Sequence changes in a minibinder against the Bosea plasmid stabilization protein

Target, plasmid stabilization protein from Bosea (possibly one domain of it): MRRFDLVFLPEARDDLDSLYAWIADQSGERVADHFIARLRSFCFNLTFAPERGQRRDELLPGLRLIGCRRRATIAFTIRRDAVVILRIAYRGRDVDALFAPAARP
Starting binder, a minibinder of 89 residues: GPINYNLELNEEKGTLVIQADPDEPPDPDAIDAIVIIWEDGKFYVKPSGEPEPKEFDTFEELEKYLKKFKKQLSKNGVYERVIEILRKQ

Here is the predicted structure of the unmutated complex.
């Protein structure tokens, strides 16, 4: 059985920190700790059969989006030996905007 | 109570993913996903939250283990569909 490493890019790590802070403010640190731990466990589970979620190649080649029913959307890609987590968004956030080219005046 | 689960079957890779429907309300007691892999005559099962897959040499051993999830997977006939898929493998 082939296993993939799990890699969080810096932006995804920042997303986790922001999500933690938001949940902790709304519902307390204990709730935030449990939510983040469960979310990291979900990401780890992706490494066992990573070809899941919705393909969104039009946003970024190889991009996949998968919803975690704990109110998050996970954006990831599959590399040869790793599942790479690019972004983690609270459900309801405009995920497409995270990958759109920046418009500059 | 039980929630909806979606099935993602990939016969080419030998995988079945049982994943909580992302449109269901949050439920801290529900398993988020169960990954099942069949490879080289063996079955492997990895529920979310468990660190390592469990290995089974036969479908009969796998089915016995999966019975523990029957209640959680009871909505919309999901459990029965899972067993039907795996029996064919």
């Amino acid at each position: 059985m082939r296993r993939f490493d799990l890699v969080f890019l810096p932006e995804a790590r920042d997303d986790l920190d922001s999500l933690y802070a938001w949940i902790a403010d709304q519902s307390g640190e204990r709730v935030a700790d449990h939510f983040i731990a469960r979310l990291r466990s979900f990401c780890f589970n992706l490494t066992f059969a990573p070809e899941r979620g919705q393909r969104r190649d039009e946003l970024l080649p190889g991009l996949r989006l998968i919803g975690c029913r704990r109110r998050a959307t996970i954006a990831f890609t599959i590399r040869r030996d790793a599942v790479v987590i690019l972004r983690i968004a609270y459900r309801g956030r405009d995920v497409d905007a995270l990958f759109a080219p920046a418009a500059r005046p | 109570g039980p929630i909806n689960y979606n099935l993602e079957l990939n016969e080419e890779k030998g995988t079945l993913v049982i994943q909580a429907d992302p449109d269901e309300p949050p439920d801290p007691d529900a398993i988020d996903a169960i990954v099942i892999i069949w490879e080289d005559g063996k079955f492997y099962v990895k529920p979310s939250g468990e660190p390592e897959p469990k290995e089974f040499d036969t479908f009969e051993e796998l089915e016995k283990y999966l019975k523990k999830f029957k209640k959680q997977l009871s909505k919309n006939g999901v459990y029965e569909r899972v067993i039907e898929i795996l029996r064919k493998q």

The binder covers a site on the target that is rich in arginine: R2, R3, R38, R52, R69, R70 and R71. Among these charges lie greasy side chains, namely M1, F42, F44, F48, A49 and I66, together with the polar S41 and N45, the small G67 and one acid, E51. In the starting model, binder strand 2 (T15, V17, Q19, A20) runs past A49, R52, F42, I66 and R69 of the target. The binder loop from P22 to D32 follows the arginines, with the side chain of D32 forming salt bridges to R38 and R69. Binder strands 3 and 4 cover M1, F44 and F48 through V35, I37, Y44 and K46, while K13 pairs with E51.

All structures and rankings here are computed, and no experiment has checked any of them. Each candidate is compared with the current lead, which at first is the starting design.

1. Candidate 1 carries T15→V / P25→E and ranks worse than the current lead, which stays in place. T15, on binder strand 2, rests against target A49; V15 makes only slight contact there, although valine is similar in size. P25, in the arginine-facing loop, has little contact with target R69, and E25 forms a salt bridge with target R70 instead. Opposite charges explain that new pairing, but it does not bring a better ranking. Because the two changes come together, the setback cannot be assigned to either one.

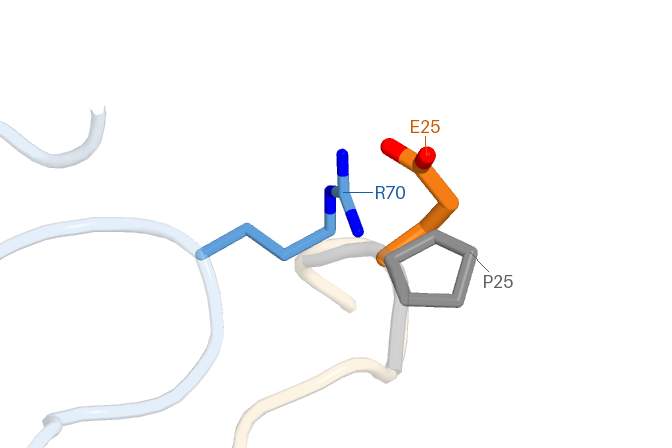
Close-up of P25→E, with the old side chain in gray, the new one in orange and the target's R70 in blue. Throughout, dashed lines are the polar contacts of just the one model drawn; the discussion ignores those that don't recur across predictions.

2. Candidate 2 makes a single change, K13→L, in the loop before binder strand 2. It ranks worse, and the lead is kept. K13 forms a salt bridge with target E51, the one acid in a site full of arginines. L13 has no reliably predicted position, so no contact can be credited to it. A plausible reason for the drop is that leucine has no charge to offer E51. Since nothing else changes, the effect belongs to position 13.

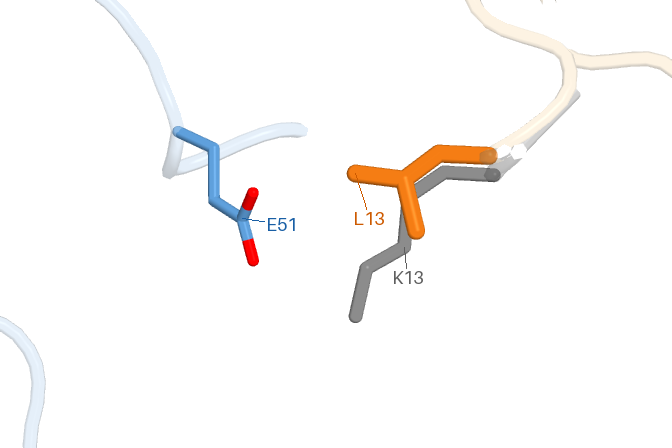
Close-up of K13→L beside the target's E51.

3. Candidate 3 replaces a loop proline with an acid, P26→D. It ranks better and becomes the current lead. P26 lies against target R71 with no charge to offer it. D26 keeps that contact and adds salt bridges to both R69 and R71 of the target. The gain probably reflects the match between a negative side chain and two positive ones. This is a lone change, so the improvement can be credited to position 26.

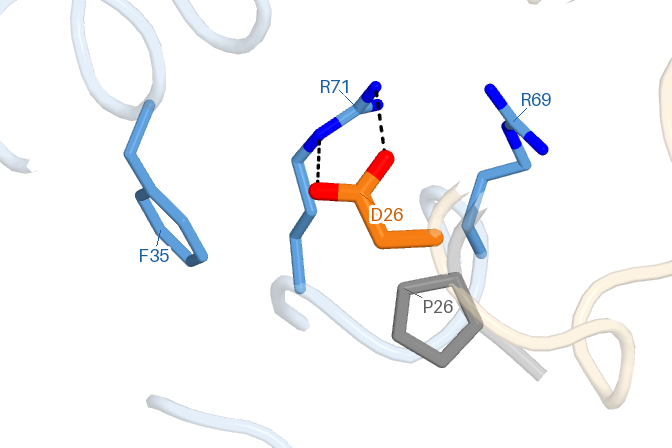
Close-up of P26→D with the target's F35, R69 and R71.

4. Candidate 4 puts histidine at two positions, E8→H / E39→H, and ranks worse, leaving the lead unchanged. On binder strand 1, E8 sits against target R52, whereas H8 has no lasting contact with the target. On strand 3, the side chain of E39 hydrogen-bonds to the backbone of target M1; H39 has only a faint contact there. Elsewhere, the backbone hydrogen bond from binder A30 to target R69 disappears, as does the salt bridge from binder E52 to target R3. The loss of two acids near a positively charged site may contribute, but the pair does not show which one matters more.

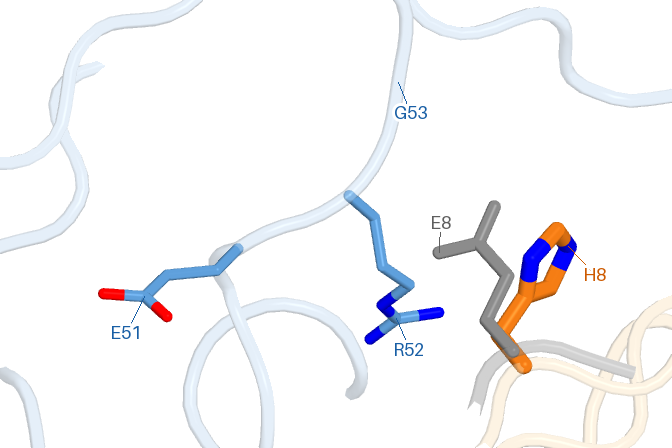
Close-up of E8→H with the target's E51, R52 and G53.

5. Candidate 5 places glutamine at two loop positions, D26→Q / A30→Q. It ranks worse and is not carried forward. Q26 still lies against target R71 and also reaches F35, but the salt bridges from D26 to R69 and R71 are gone. Position 30 contacts the target through its backbone, which hydrogen-bonds to R38 and R69 with either alanine or glutamine. Binder Q19 even gains a hydrogen bond to target R52. Glutamine is polar but uncharged, so the lost charge pairing at position 26 is a possible cause, though the extra bulk at position 30 cannot be ruled out.

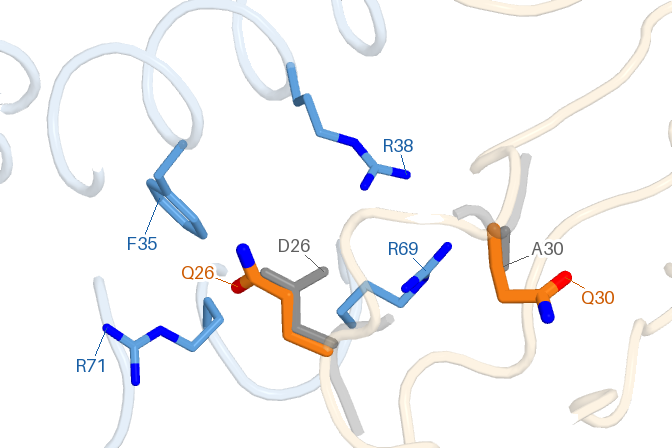
Close-up of D26→Q / A30→Q with the target's F35, R38, R69 and R71.

6. Candidate 6 enlarges two strand residues, V17→F / Y44→W, and ranks far worse; the lead remains. On strand 2, V17 lies against target R52, and F17 keeps that contact while adding one with F42. On strand 4, both Y44 and W44 rest on target M1. The damage appears elsewhere, in the arginine-facing loop: P25 leaves target R70, D26 no longer lies against R71, and the backbone hydrogen bond from P28 to R38 is lost. The larger side chains may disturb their surroundings, but the contacts do not prove it, and the two changes are not separated.

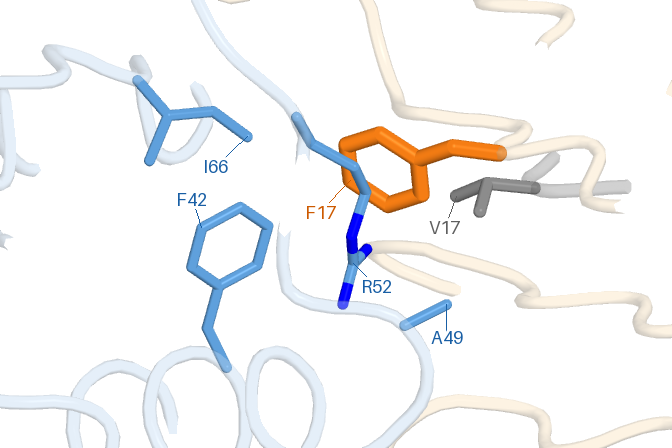
Close-up of V17→F with the target's F42, A49, R52 and I66.

7. Candidate 7 combines A20→P / P51→E and ranks worse than the lead, which is retained. At the end of strand 2, A20 has a slight contact with target R69 that P20 does not hold. In a loop on the other side of the site, P51 and E51 of the binder both have only marginal contact with target F44. Binder A33 moves against target F42, but P22 loses G67, P25 loses R70, and the backbone of A30 loses its hydrogen bond to R69. These losses fit the poorer ranking, but they cannot be traced to one change.

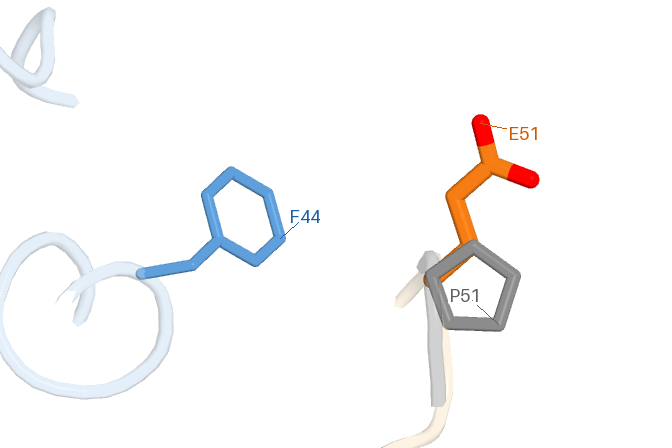
Close-up of P51→E on the binder with the target's F44.

8. Candidate 8 changes two residues that face the middle of the site, Q19→W / D32→Q. It ranks far worse, and the lead stands. Q19, on strand 2, lies against F42 and I66 of the target. D32, in the following loop, touches F42 and forms salt bridges with R38, R69 and R71. Neither W19 nor Q32 has a dependable predicted position, so their new contacts cannot be read. Glutamine cannot replace the charge of D32 among three arginines, which may account for part of the fall; the share due to the bulky tryptophan is unknown.

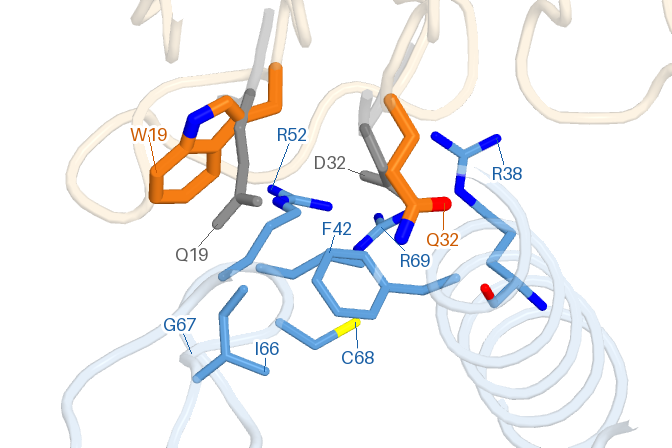
Close-up of D32→Q / Q19→W with the target's R38, F42, R52, I66, G67, C68 and R69.

9. Candidate 9 lengthens two side chains, T15→L / D27→E, and ranks far worse, so nothing is carried forward. L15 still rests against target A49, as T15 does. The backbone of residue 27 hydrogen-bonds to target R69 in the lead, and with E27 it also bonds to R38. Binder I3 gains a contact with R69, while P25 loses one with R70. On paper this is hardly a weaker interface, so the contacts do not explain so large a drop.

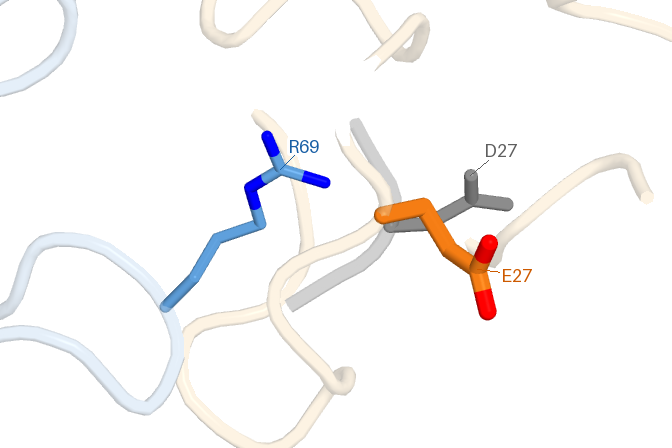
Close-up of D27→E with the target's R69.

10. Candidate 10 shortens an acid by one carbon, E50→D, in the loop after strand 4. It ranks about the same as the lead, which is kept. E50 only grazes target F44, and D50 has no lasting contact with the target. The charge is preserved and little contact was at stake, which is probably why the ranking hardly moves.

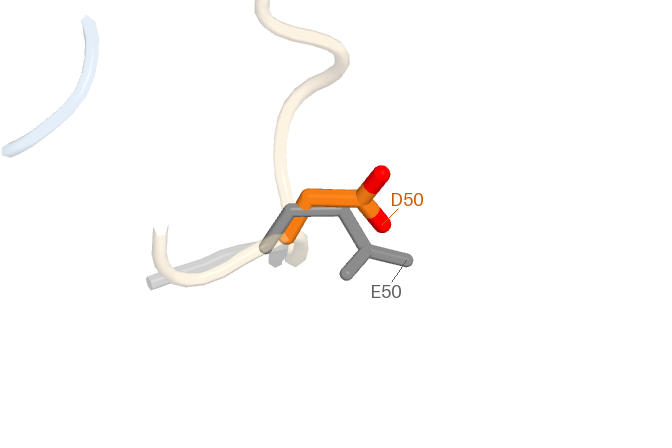
Close-up of E50→D, with no target residue close enough to be drawn.

11. Candidate 11 brings together A20→P / A33→D. It ranks better and takes over as the current lead. P20 again lacks a steady contact with the target. A33 has only slight contact with F42, N45 and R52, whereas D33 lies against F42 and N45, hydrogen-bonds to N45 and forms a salt bridge with R52. Binder Q19 and K46 gain hydrogen bonds to target R52 and N45, and V35 gains contact with A49. The loop loses the same contacts as in candidate 7: P22 with G67, P25 with R70, and the A30 backbone with R69. The new acid beside R52 is the likelier source of the gain, but A33→D was not tried alone.

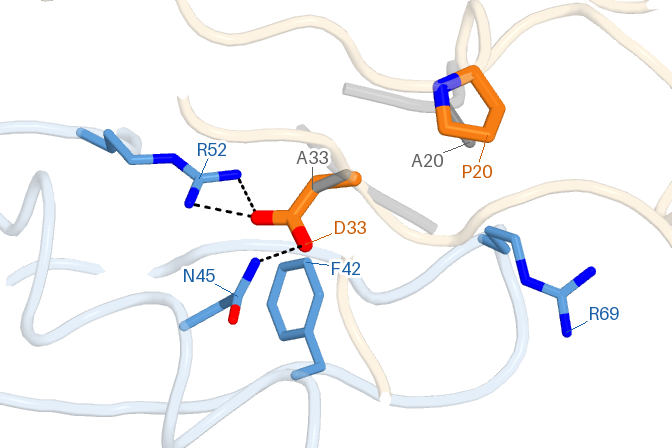
Close-up of A33→D / A20→P with the target's F42, N45, R52 and R69.

12. Candidate 12 swaps one positive side chain for another, R81→K, on binder helix 2. It ranks level with the lead, which does not change. Neither R81 nor K81 has a steady contact with the target. With the charge kept and no interface contact involved, a flat result is unsurprising.

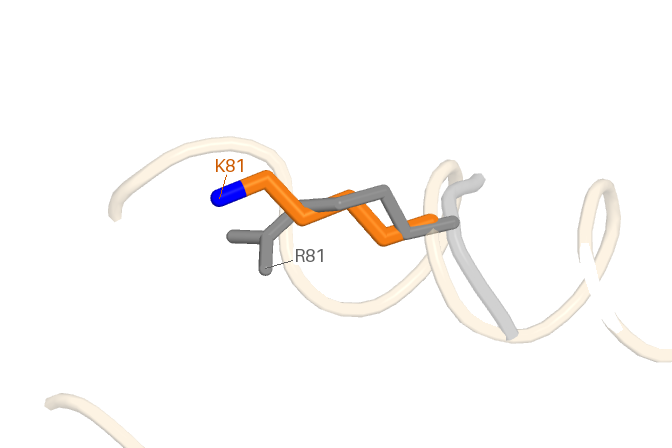
Close-up of R81→K, with no target residue close enough to be drawn.

13. Candidate 13 returns to the arginine-facing loop with D26→W and ranks about the same; the lead stays. D26 forms salt bridges with R69 and R71 of the target and lies against both. W26 gives up the charge but spreads over F35, R38, R69 and R71. The backbones of D23 and D27 gain hydrogen bonds to R70 and R38, while D32 loses contact with R69. Broad aromatic contact may make up for the missing salt bridges, so a negative charge is not the only predicted solution at position 26.

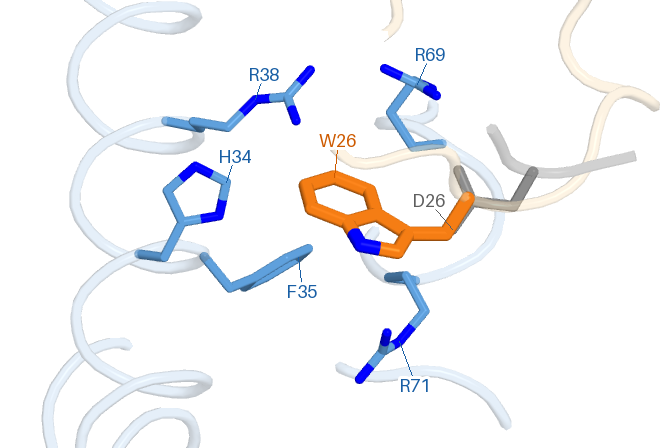
Close-up of D26→W with the target's H34, F35, R38, R69 and R71.

14. Candidate 14 trims two neighboring acids, D26→A / D27→S, and also ranks about the same. The lead is not replaced. A26 has only light contact with target R69 and R70, so the salt bridges to R69 and R71 disappear. D27 has a minor contact with R69, and S27 has similarly minor ones with R38 and R69. The hydrogen bond from binder Q19 to target R52 is lost as well. The contacts suggest a decline that the ranking does not show, and the reason is unclear.

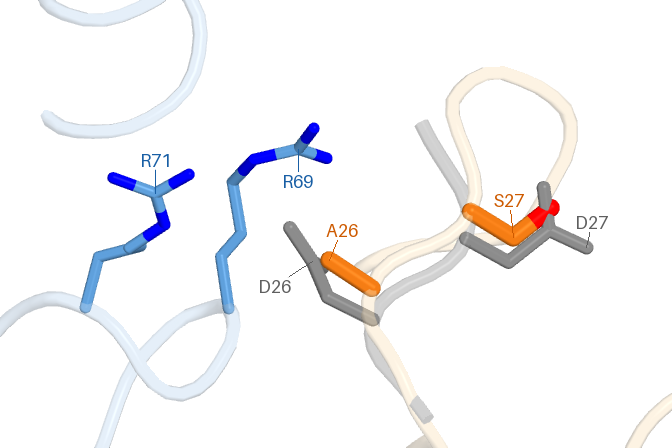
Close-up of D26→A / D27→S with the target's R69 and R71.

15. Candidate 15 makes the change A30→L and ranks on a par with the lead, which holds its place. The backbone of A30 hydrogen-bonds to target R38. L30 loses that bond and keeps only loose contact with R38 and R69. Leucine's larger greasy surface may offset the loss, but the contacts offer little evidence for it.

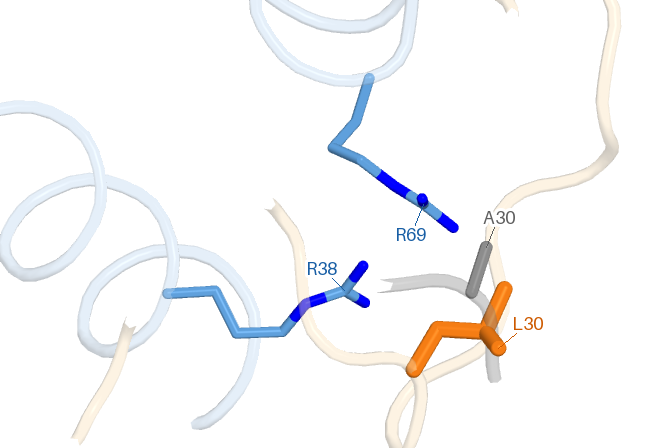
Close-up of A30→L with the target's R38 and R69.

16. Candidate 16 joins two changes, P47→V / Q72→M, and ranks better, becoming the current lead. On strand 4, P47 and V47 both have just a slight contact with target N45. On helix 1, neither Q72 nor M72 has a steady contact with the target. Nearby, the backbone of D33 gains a hydrogen bond to N45 and S48 comes to rest against it, while Q19 loses its hydrogen bond to R52. An effect within the binder itself is possible, but the contacts neither show one nor reveal which change helps.

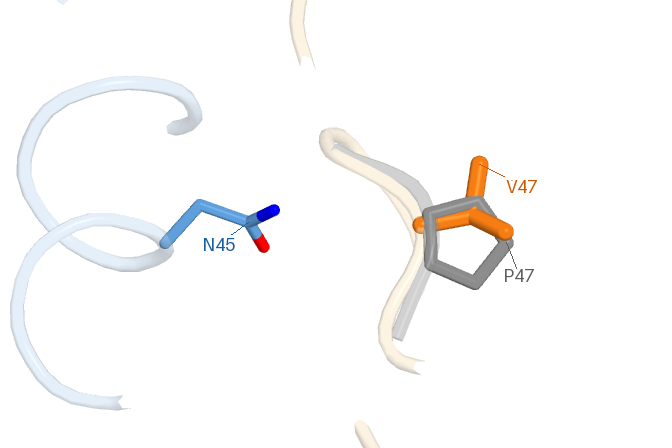
Close-up of P47→V with the target's N45.

17. Candidate 17 turns two acids into their uncharged relatives, D26→N / D33→N. It ranks far worse, and the lead is retained. N26 still touches R69 and R71, and its side chain hydrogen-bonds to the backbone of R69, but both salt bridges are gone. N33 keeps its hydrogen bonds to target N45 yet loses the salt bridge with R52 and the contact with F42. Asparagine is close to aspartate in size, so lost charge is the natural suspect. Position 26 tolerates other uncharged residues in candidates 13 and 14, which points more toward position 33, without proving it.

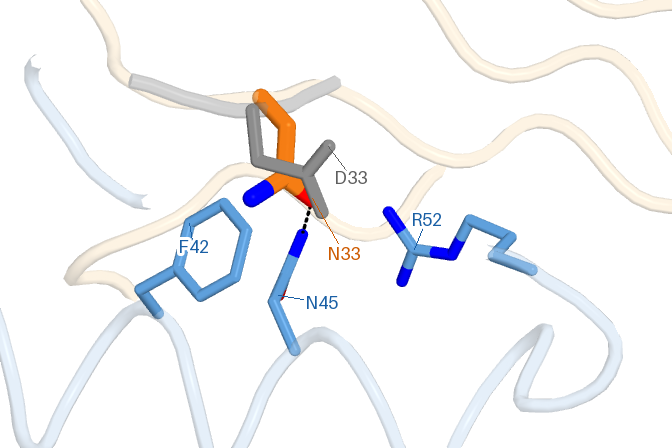
Close-up of D33→N with the target's F42, N45 and R52.

18. Candidate 18 changes a loop glycine to histidine, G49→H, and ranks about the same, so the lead is unchanged. G49 has a slight contact with target S41 that H49 does not keep. The hydrogen bond from the side chain of binder E39 to the backbone of M1 is also lost. Position 49 contributes little contact to begin with, which fits the flat result.

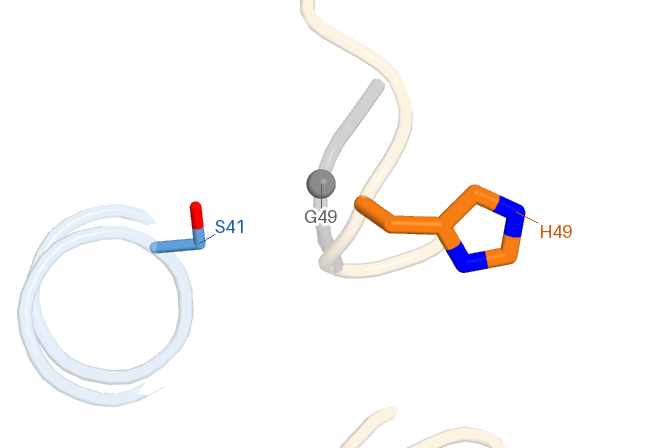
Close-up of G49→H with the target's S41.

The best design overall is therefore candidate 16, which carries P26→D, A20→P, A33→D, P47→V and Q72→M and ranks far better than the starting design.

Final design: GPINYNLELNEEKGTLVIQPDPDEPDDPDAIDDIVIIWEDGKFYVKVSGEPEPKEFDTFEELEKYLKKFKKMLSKNGVYERVIEILRKQ

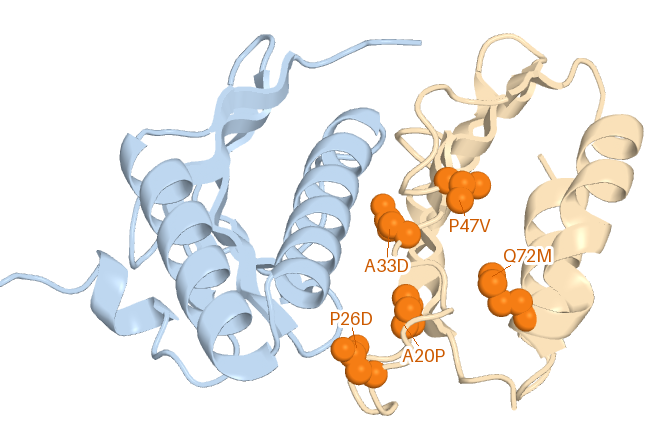
The whole final complex, with the target in pale blue, the binder in pale orange and the side chains that differ from the start shown as orange spheres.

This target presents a cluster of arginines beside a greasy patch, and the predictions favor a binder that answers both. Acids suit the arginines. D33 reaches R52 while also bonding to N45, and D32 pairs with R38 and R69; both are best kept, although each was tested only alongside another change. At position 26, aspartate clearly ranks better than the original proline, yet tryptophan, or alanine combined with D27→S, later holds level. An acid is a good choice there, not a strict need. Nor does every added acid help: P25→E gains a salt bridge with R70 in a candidate that ranks worse.

At position 13, the predictions favor a positive side chain facing E51, as the lone change to leucine shows. Along strand 2, they favor keeping T15, V17 and Q19. Valine or leucine at 15, phenylalanine at 17 and tryptophan at 19 all appear in candidates that rank worse or far worse, though always with a partner change. V35, I37, Y44 and P53 cover M1, F48 and A49 with mostly greasy or aromatic surface, and K46 joins F44, F48 and N45. Of these, only Y44 was varied, and not alone.

Changes at positions 49, 50 and 81, where the binder has little or no contact with the target, leave the ranking about the same. The gain from P47→V / Q72→M is a reminder that contacts do not explain everything. For a new design, the predictions favor placing acids where they can meet R38, R52, R69 and R71, keeping a positive charge at E51, and avoiding the loss of charge at the best-paired positions or added bulk along strand 2.